Designing a minibinder for a Burkholderiaceae helix-turn-helix transcriptional regulator

The target, a helix-turn-helix transcriptional regulator or one domain of it: MLFPIIAATLGKRELDVLRLVAAGLTSKEIGKKLKISPRTVSKHRENLMRKLQIHDMAGLLRIANSLR

The 87-residue starting binder: SPPEIAIIVQGDEPMTASQEGNTLTIRYAGEEFSVSLDENPEAALEELARRIAERLNVKVLVLINGVVIEVHSDEDGRLVIRVVREQ

Predicted starting complex, target first:
């Protein structure tokens, strides 16, 4: 049986952001944890969406919810 | 619905995944890794992540059915595995 599988490589910052999105944190909360601006967090989230083949924020939240 | 499986490697080289039957094959950094997803996909993906992290000294994140598995090597070359499960 075939699974729907996403395989991607992420830089360190992108991976940190993905992990925190998966933990349910907002961009503001992520910015505070990583000591970067919320705008920089949003840029990493956009890069994540592109690499993970997600077209909108709803797709990213679906992945984050599956991780909770 | 969200994807059931994601395999994420910390790095900057392209990675590909292919499936033939129940066998998942990952190719990355000139290496090839294969596991069977037949009986216990979570355990198989953890083992896959262990082999990738150990051979290439990279961090690997696996997401499956609400479980997050993170594998990397510490400074002594020992594998560290963190598992976070869905509540």
């Amino acid at each position: 049986m075939l699974f729907p599988i996403i395989a991607a490589t992420l830089g360190k910052r992108e991976l940190d952001v993905l992990r925190l999105v998966a933990a349910g944190l907002t961009s503001k909360e992520i910015g505070k944890k990583l000591k970067i601006s919320p705008r920089t967090v949003s840029k990493h989230r956009e890069n994540l969406m592109r690499k993970l083949q997600i077209h909108d924020m709803a797709g990213l939240l679906r992945i984050a919810n599956s991780l909770r | 619905s969200p994807p059931e499986i994601a395999i994420i490697v910390q790095g900057d080289e392209p990675m590909t995944a292919s499936q033939e039957g129940n066998t998942l094959t990952i190719r990355y950094a000139g290496e090839e890794f294969s596991v069977s997803l037949d009986e216990n996909p979570e355990a198989a993906l953890e083992e896959l992540a262990r082999r990738i992290a150990e051979r290439l000294n990279v961090k690997v994140l696996v997401l499956i059915n609400g479980v997050v598995i993170e594998v990397h090597s510490d400074e002594d070359g020992r594998l560290v595995i963190r598992v976070v499960r869905e509540q």

The site is an extended stretch near the target's N-terminus, with helices beside it. The binder's first strand pairs with the backbone of target Pro4, Ile6, Ala8 and Leu10. The target's helices offer nonpolar Leu15, Leu52, Ile63 and Leu67, along with positively charged Lys12, Arg19 and Arg62.

All structures and binding effects here are computed rather than measured, and may be mistaken. Each candidate adds mutations to the baseline, the best binder so far. Residues belong to the binder unless marked as the target's.

How do P2G, V9F and R85W change affinity for the target? Val9, in the first strand, pairs with target Ala8 and Leu10. Pro2 has no stable contact, and Arg85 grazes target Arg68.

Result: They lower predicted affinity. The candidate cannot be placed reliably on the target, so its contacts are unknown. A bulky ring at position 9 may disturb the pairing, though the other mutations could contribute.

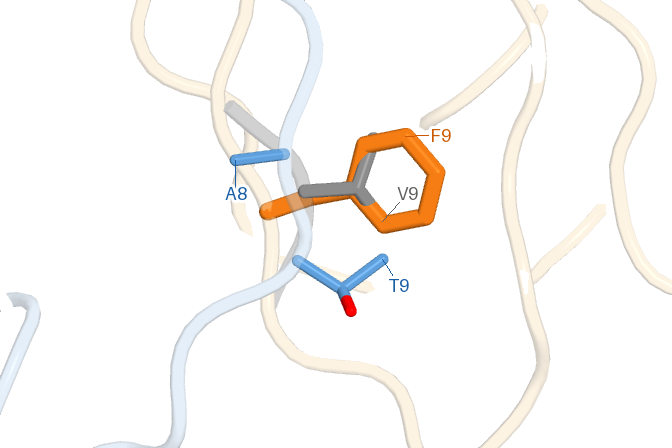
V9F overlaid on the earlier pose near target Ala8 and Thr9, with the old side chain gray, the new one orange and target residues blue. The close-ups each come from a single predicted structure, whose polar contacts are dashed; the text follows the consensus of the predictions, so the two can differ.

How do Q10E, Q19L and V84T rate as modifications? Gln10 rests against target Lys12. Gln19, in the second strand, touches target Leu2, Phe3 and Ile5 and hydrogen-bonds to that phenylalanine's backbone. Val84 has no regular partner.

Result: Neutral, by prediction, so the baseline stays. Glu10 meets target Leu15, Leu19 keeps only target Ile5, and Thr84 brushes target Ser66. The lost Gln19 contacts may be dispensable, or offset by the other changes.

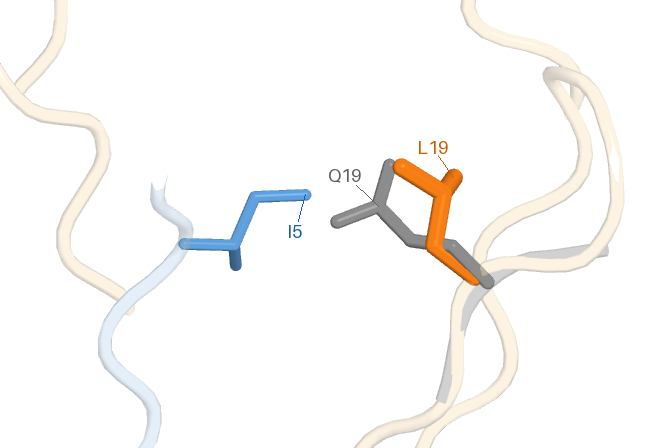
Q19L beside target Ile5, with the old binder overlaid on the new pose.

Do I8H and K59R raise, lower or preserve binding? Ile8, in the first strand, nestles against target Leu10 and Leu52. Loop residue Lys59 touches target Leu15, close to the like charge of target Arg19.

Result: They are predicted to lower it sharply, and no dependable pose emerges. Polar histidine probably suits the two leucines poorly, while arginine leaves the charge repulsion unresolved.

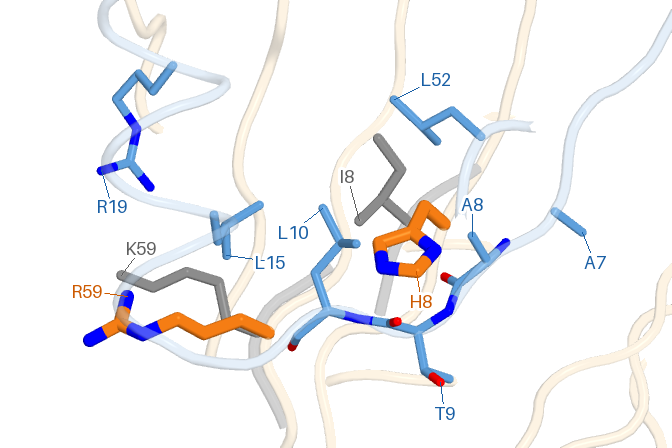
I8H and K59R overlaid on the earlier pose near target Leu10, Leu15, Arg19 and Leu52.

Does binding drop with P2L, A6I and G11S? Pro2 makes no lasting contact, Ala6 in the first strand just reaches target Ile6, and loop residue Gly11 shares a backbone hydrogen bond with target Leu10.

Result: No, predicted binding climbs greatly, and this becomes the baseline. Ile6 lies against target Ile63, and Ser11 keeps the backbone bond while adding contact with target Thr9. Leu2 has no settled partner. Ile7 and Val9 gain contact with target Ala7 and Thr9, respectively. Fuller packing along the strand may explain the gain, though no single mutation can be credited.

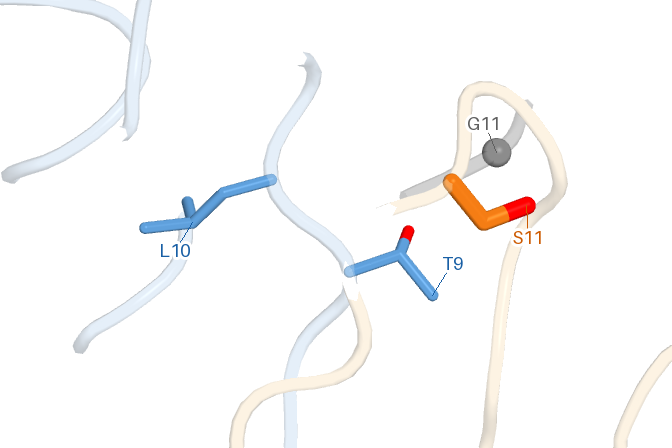
G11S beside target Thr9 and Leu10.

Would I7M and L37A be expected to raise or lower binding? Ile7 pairs with target Ile6 and Ala8 and covers target Ala7. Loop residue Leu37 touches target Phe3.

Result: Lower it greatly, most likely. Met7 keeps the old contacts, but Ala37 loses the phenylalanine, and Ile5 loses its backbone bond to target Pro4. A flexible methionine and a shortened loop side chain may together loosen this end.

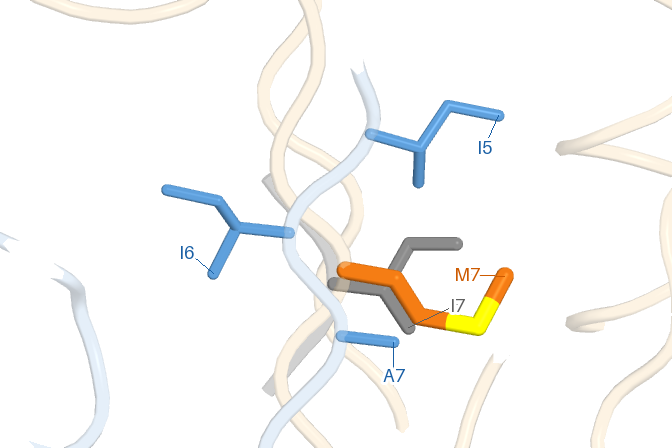
I7M beside target Ile5, Ile6 and Ala7.

What do Q10E and E13D do to affinity? Gln10 now lies against target Lys12 and Leu15, and loop residue Glu13 hydrogen-bonds through its backbone to target Thr9.

Result: They raise predicted affinity, and both are carried forward. Those contacts persist, and Leu2 gains target Phe3. Glutamate may complement the positive lysine, but Q10E also appeared in a neutral candidate, so Asp13 may matter too.

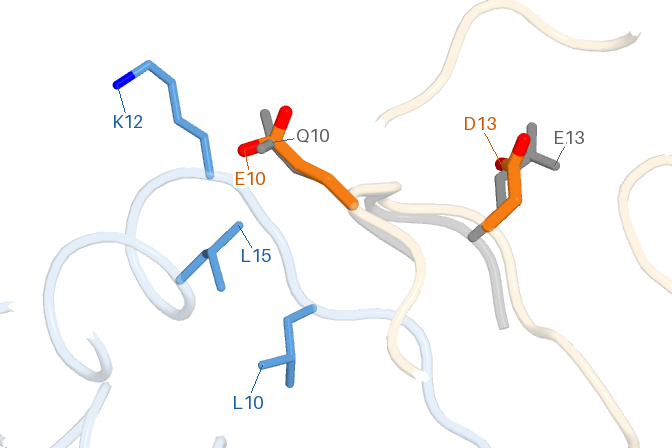
Q10E and E13D with target Leu10, Lys12 and Leu15.

Are S11M and Q19V beneficial, harmful or neutral? Ser11 touches target Thr9 and bonds to target Leu10, while Gln19 spans target Leu2, Phe3 and Ile5.

Result: Harmful, according to the prediction. Met11 preserves serine's contacts, but Val19 loses the hydrogen bond to target Phe3 and only skims target Leu2 and Ile5. Since leucine at 19 seemed tolerated, valine's shorter reach or methionine's bulk is a likelier cause than the missing bond.

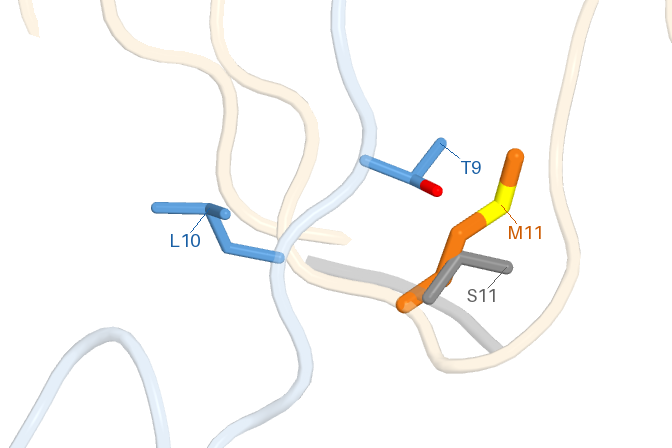
S11M beside target Thr9 and Leu10.

Is binding raised, lowered or preserved by L2M, E4Q and I5Q? Leu2 touches the target's first three residues. Glu4 touches target Pro4 and forms a salt bridge with target Arg62. Ile5 contacts target Phe3 and Ile5 and pairs with target Pro4 and Ile6.

Result: Predicted binding is much lower. Met2 retains only target Phe3, Gln4 loses the salt bridge, and Gln5 loses target Phe3 and the bond to target Pro4. Removing both charge and nonpolar surface plausibly frays the start of the strand.

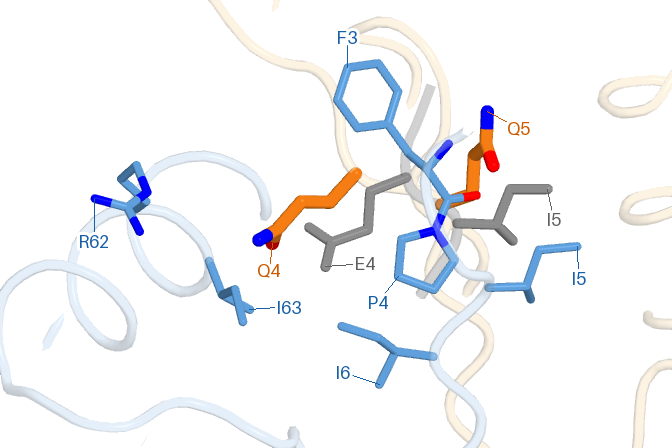
I5Q and E4Q with target Phe3, Pro4, Ile5 and Arg62.

Does binding fall with L2P and I6V? Leu2 lies along the target's N-terminal loop, and Ile6 contacts target Ile6 and Ile63.

Result: Yes, it is predicted to fall. Pro2 holds no steady contact, and Val6 only grazes target Ile6 and Leu52. Valine may be too short to reach target Ile63, though losing the leucine could also count.

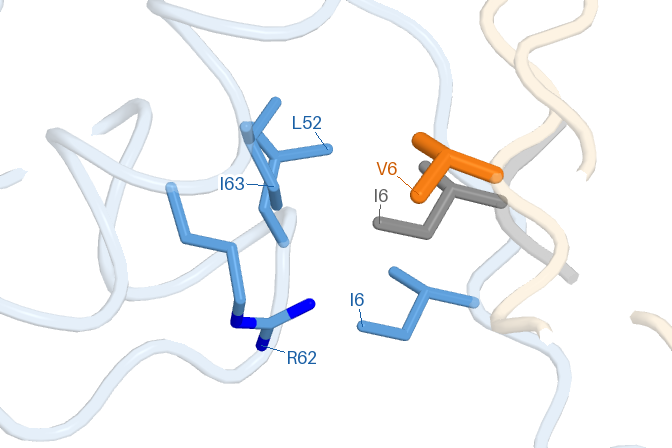
I6V among target Ile6, Leu52, Arg62 and Ile63.

Should L2H and E70Q strengthen or weaken binding relative to the baseline? Leu2 contacts target Met1, Leu2 and Phe3. Glu70, in the sixth strand, only brushes target Arg19 here.

Result: They are expected to weaken it. His2 just reaches target Pro4, and Gln70 has no stable partner. The candidate probably gives up both nonpolar packing and attraction to the arginine.

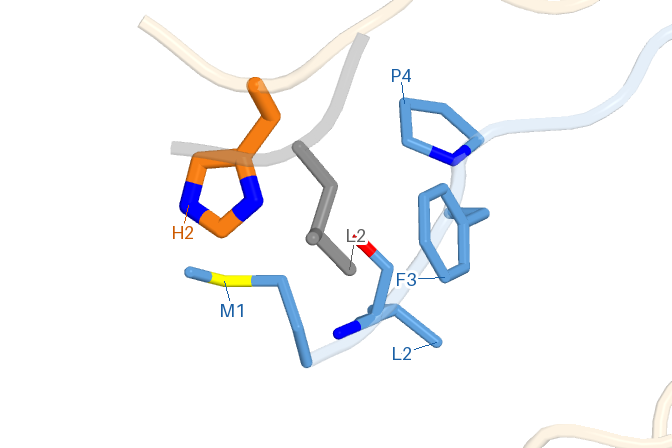
L2H with target Met1, Leu2, Phe3 and Pro4.

How does affinity respond to Y28F and K59L? Tyr28, in the third strand, rests on target Thr9, and Lys59 remains near target Arg19.

Result: Computed affinity rises, and both mutations join the baseline. Phe28 keeps the threonine contact without a hydroxyl, and Leu59 lightly touches target Leu15 and Arg19. Relief of charge repulsion is a plausible reason, although neither mutation is tested alone.

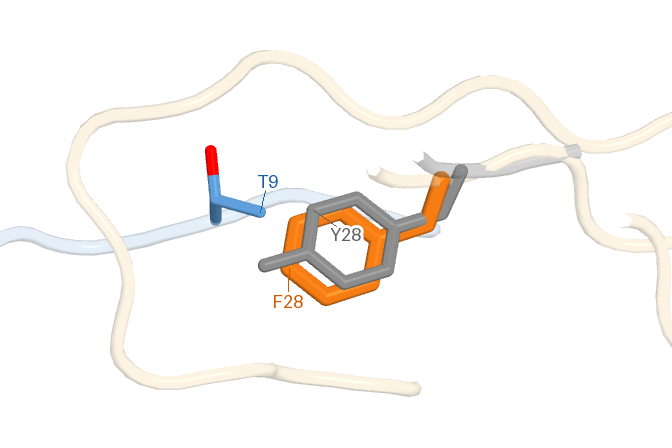
Y28F beside target Thr9.

How would you rate I7M and L63F? Ile7 sits on target Ala7 within the paired strand. Leu63, in the fifth strand, contacts target Ile63 and Leu67.

Result: Harmful to predicted binding. Met7 keeps its partners and Phe63 adds target Ser66, but Glu70 loses the salt bridge it makes with target Arg19 in this baseline. The larger ring may shift the binder, or methionine may fit the strand less well.

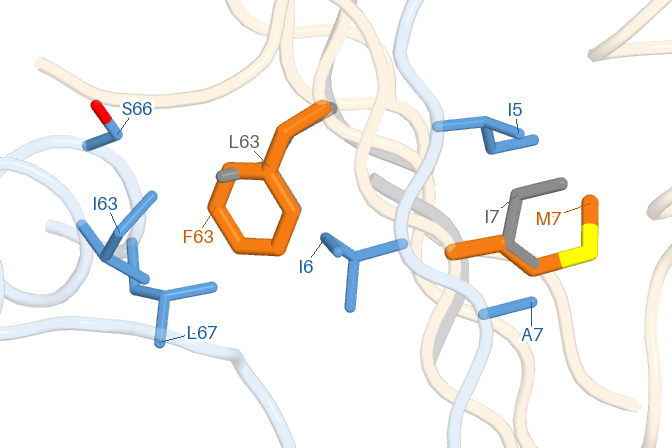
I7M and L63F with target Ala7, Ile63, Ser66 and Leu67.

Do I7V, S11R and L24R increase, reduce or maintain binding? Ile7 covers target Ala7, Ser11 meets target Thr9 and Leu10, and Leu24 in the third strand touches target Ile5.

Result: They reduce modelled binding severely. All three keep their partners, Val7 adds target Ile5, and Arg24 bonds to the backbone of target Phe3, while Val9 loses target Thr9. These contacts hardly explain so large a fall. Placing a charge against nonpolar target Ile5 may be costly.

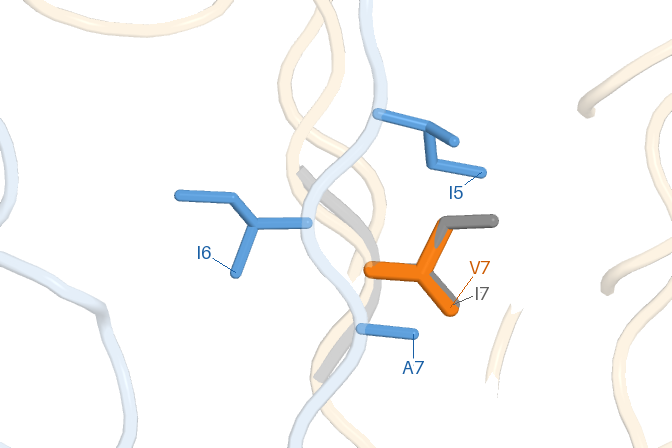
I7V beside target Ile5, Ile6 and Ala7.

Does binding drop with I6Y and R82V? Ile6 rests on target Ile63, and Arg82, in the seventh strand, skims target Arg68.

Result: No, it is predicted to hold about steady, and the baseline is kept. Tyr6 spreads over target Ile6, Leu52 and Ile63, while Val82 makes no lasting contact. Position 6 appears to accept a large ring without clear benefit.

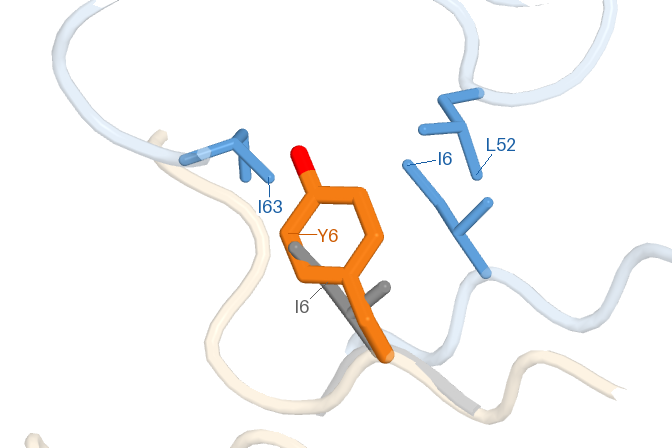
I6Y among target Ile6, Leu52 and Ile63.

Which way would S11G, M15A and Q19L be expected to move binding? Ser11 touches target Thr9, loop residue Met15 covers target Ala7 and Ala8, and Gln19 now contacts only target Ile5.

Result: Far down, most likely. Gly11 keeps just its backbone bond, Ala15 makes only glancing contacts, and Leu19 stays on target Ile5. Ile7, Val9 and Glu10 also lose packing. Because Q19L seemed tolerated earlier, the trimmed side chains at 11 and 15 are the likelier causes.

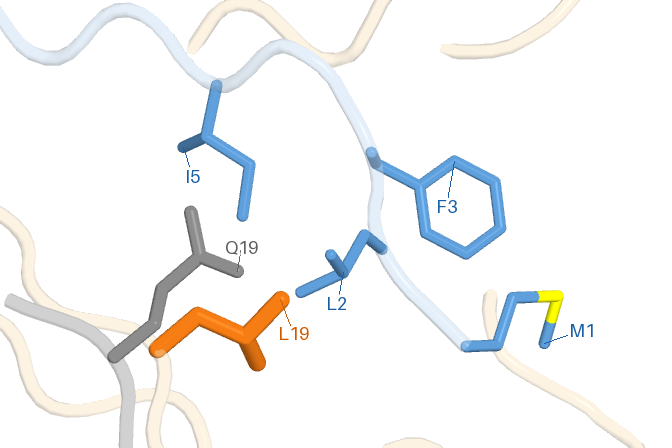
Q19L with target Met1, Leu2, Phe3 and Ile5.

How do L59V and L61M change affinity? Both leucines lightly touch target Leu15 and Arg19, and Leu61, in the fifth strand, also grazes target Leu67.

Result: They are predicted to lower it. Val59 loses target Leu15, while Met61 settles more fully against target Leu15 and Leu67. The contacts offer no clear explanation.

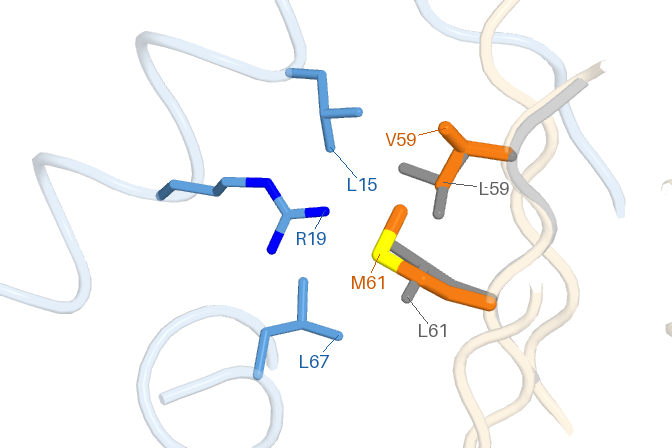
L61M and L59V with target Leu15, Arg19 and Leu67.

What rating do I7L and E10D earn? Ile7 lies over target Ala7, and Glu10, ending the first strand, reaches target Lys12 and Leu15.

Result: Very harmful, by prediction. Leu7 retains its contacts, but Asp10 leaves the lysine and only brushes target Leu10 and Leu15. Val9 and Leu63 also lose packing. Aspartate may be too short despite its identical charge, and leucine may support the strand less well than isoleucine.

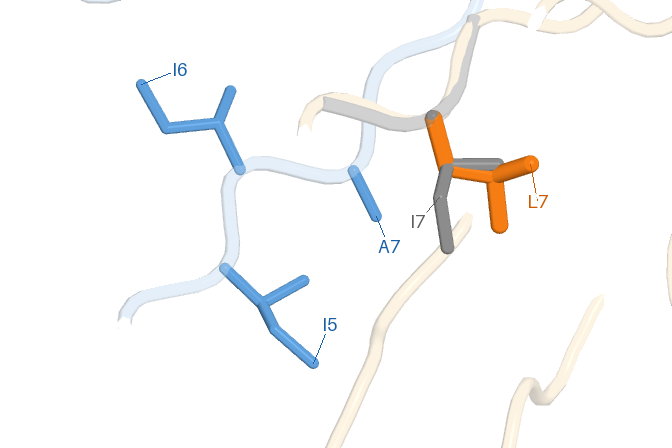
I7L beside target Ile5, Ile6 and Ala7.

The best design overall carries P2L, A6I, Q10E, G11S, E13D, Y28F and K59L. It has a confidently modelled interface and is predicted to bind far better than the starting binder.

Its sequence: SLPEIIIIVESDDPMTASQEGNTLTIRFAGEEFSVSLDENPEAALEELARRIAERLNVLVLVLINGVVIEVHSDEDGRLVIRVVREQ

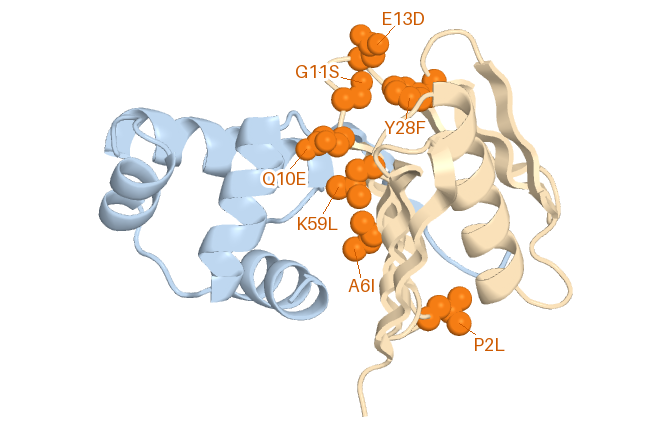
The final complex, with the target pale blue, the binder pale orange and side chains that differ from the start as orange spheres.

For this target, the predictions favor a binder whose residues 5 to 11 pair with the target backbone from Pro4 to Leu10, with close nonpolar packing on both faces. On one face, Ile5, Ile7 and Val9, supported by Met15, Leu24 and Phe28, cover target Phe3, Ile5, Ala7 and Thr9. On the other, Ile8 meets target Leu10 and Leu52, and position 6 suits a side chain large enough to reach target Ile63, such as isoleucine or tyrosine. Leu63 and Val68 extend this patch to target Leu67.

Around that core, the predictions favor glutamates at 4, 10 and 70, facing target Arg62, Lys12 and Arg19, respectively, along with leucines at 2 and 59 and serine at 11. They argue against polar or charged residues at 5, 8 and 24, positive charge near target Arg19, replacing Ile7, and shortening the side chains at 10, 15 or 37. Every candidate combines mutations, so these preferences for single positions remain inferences.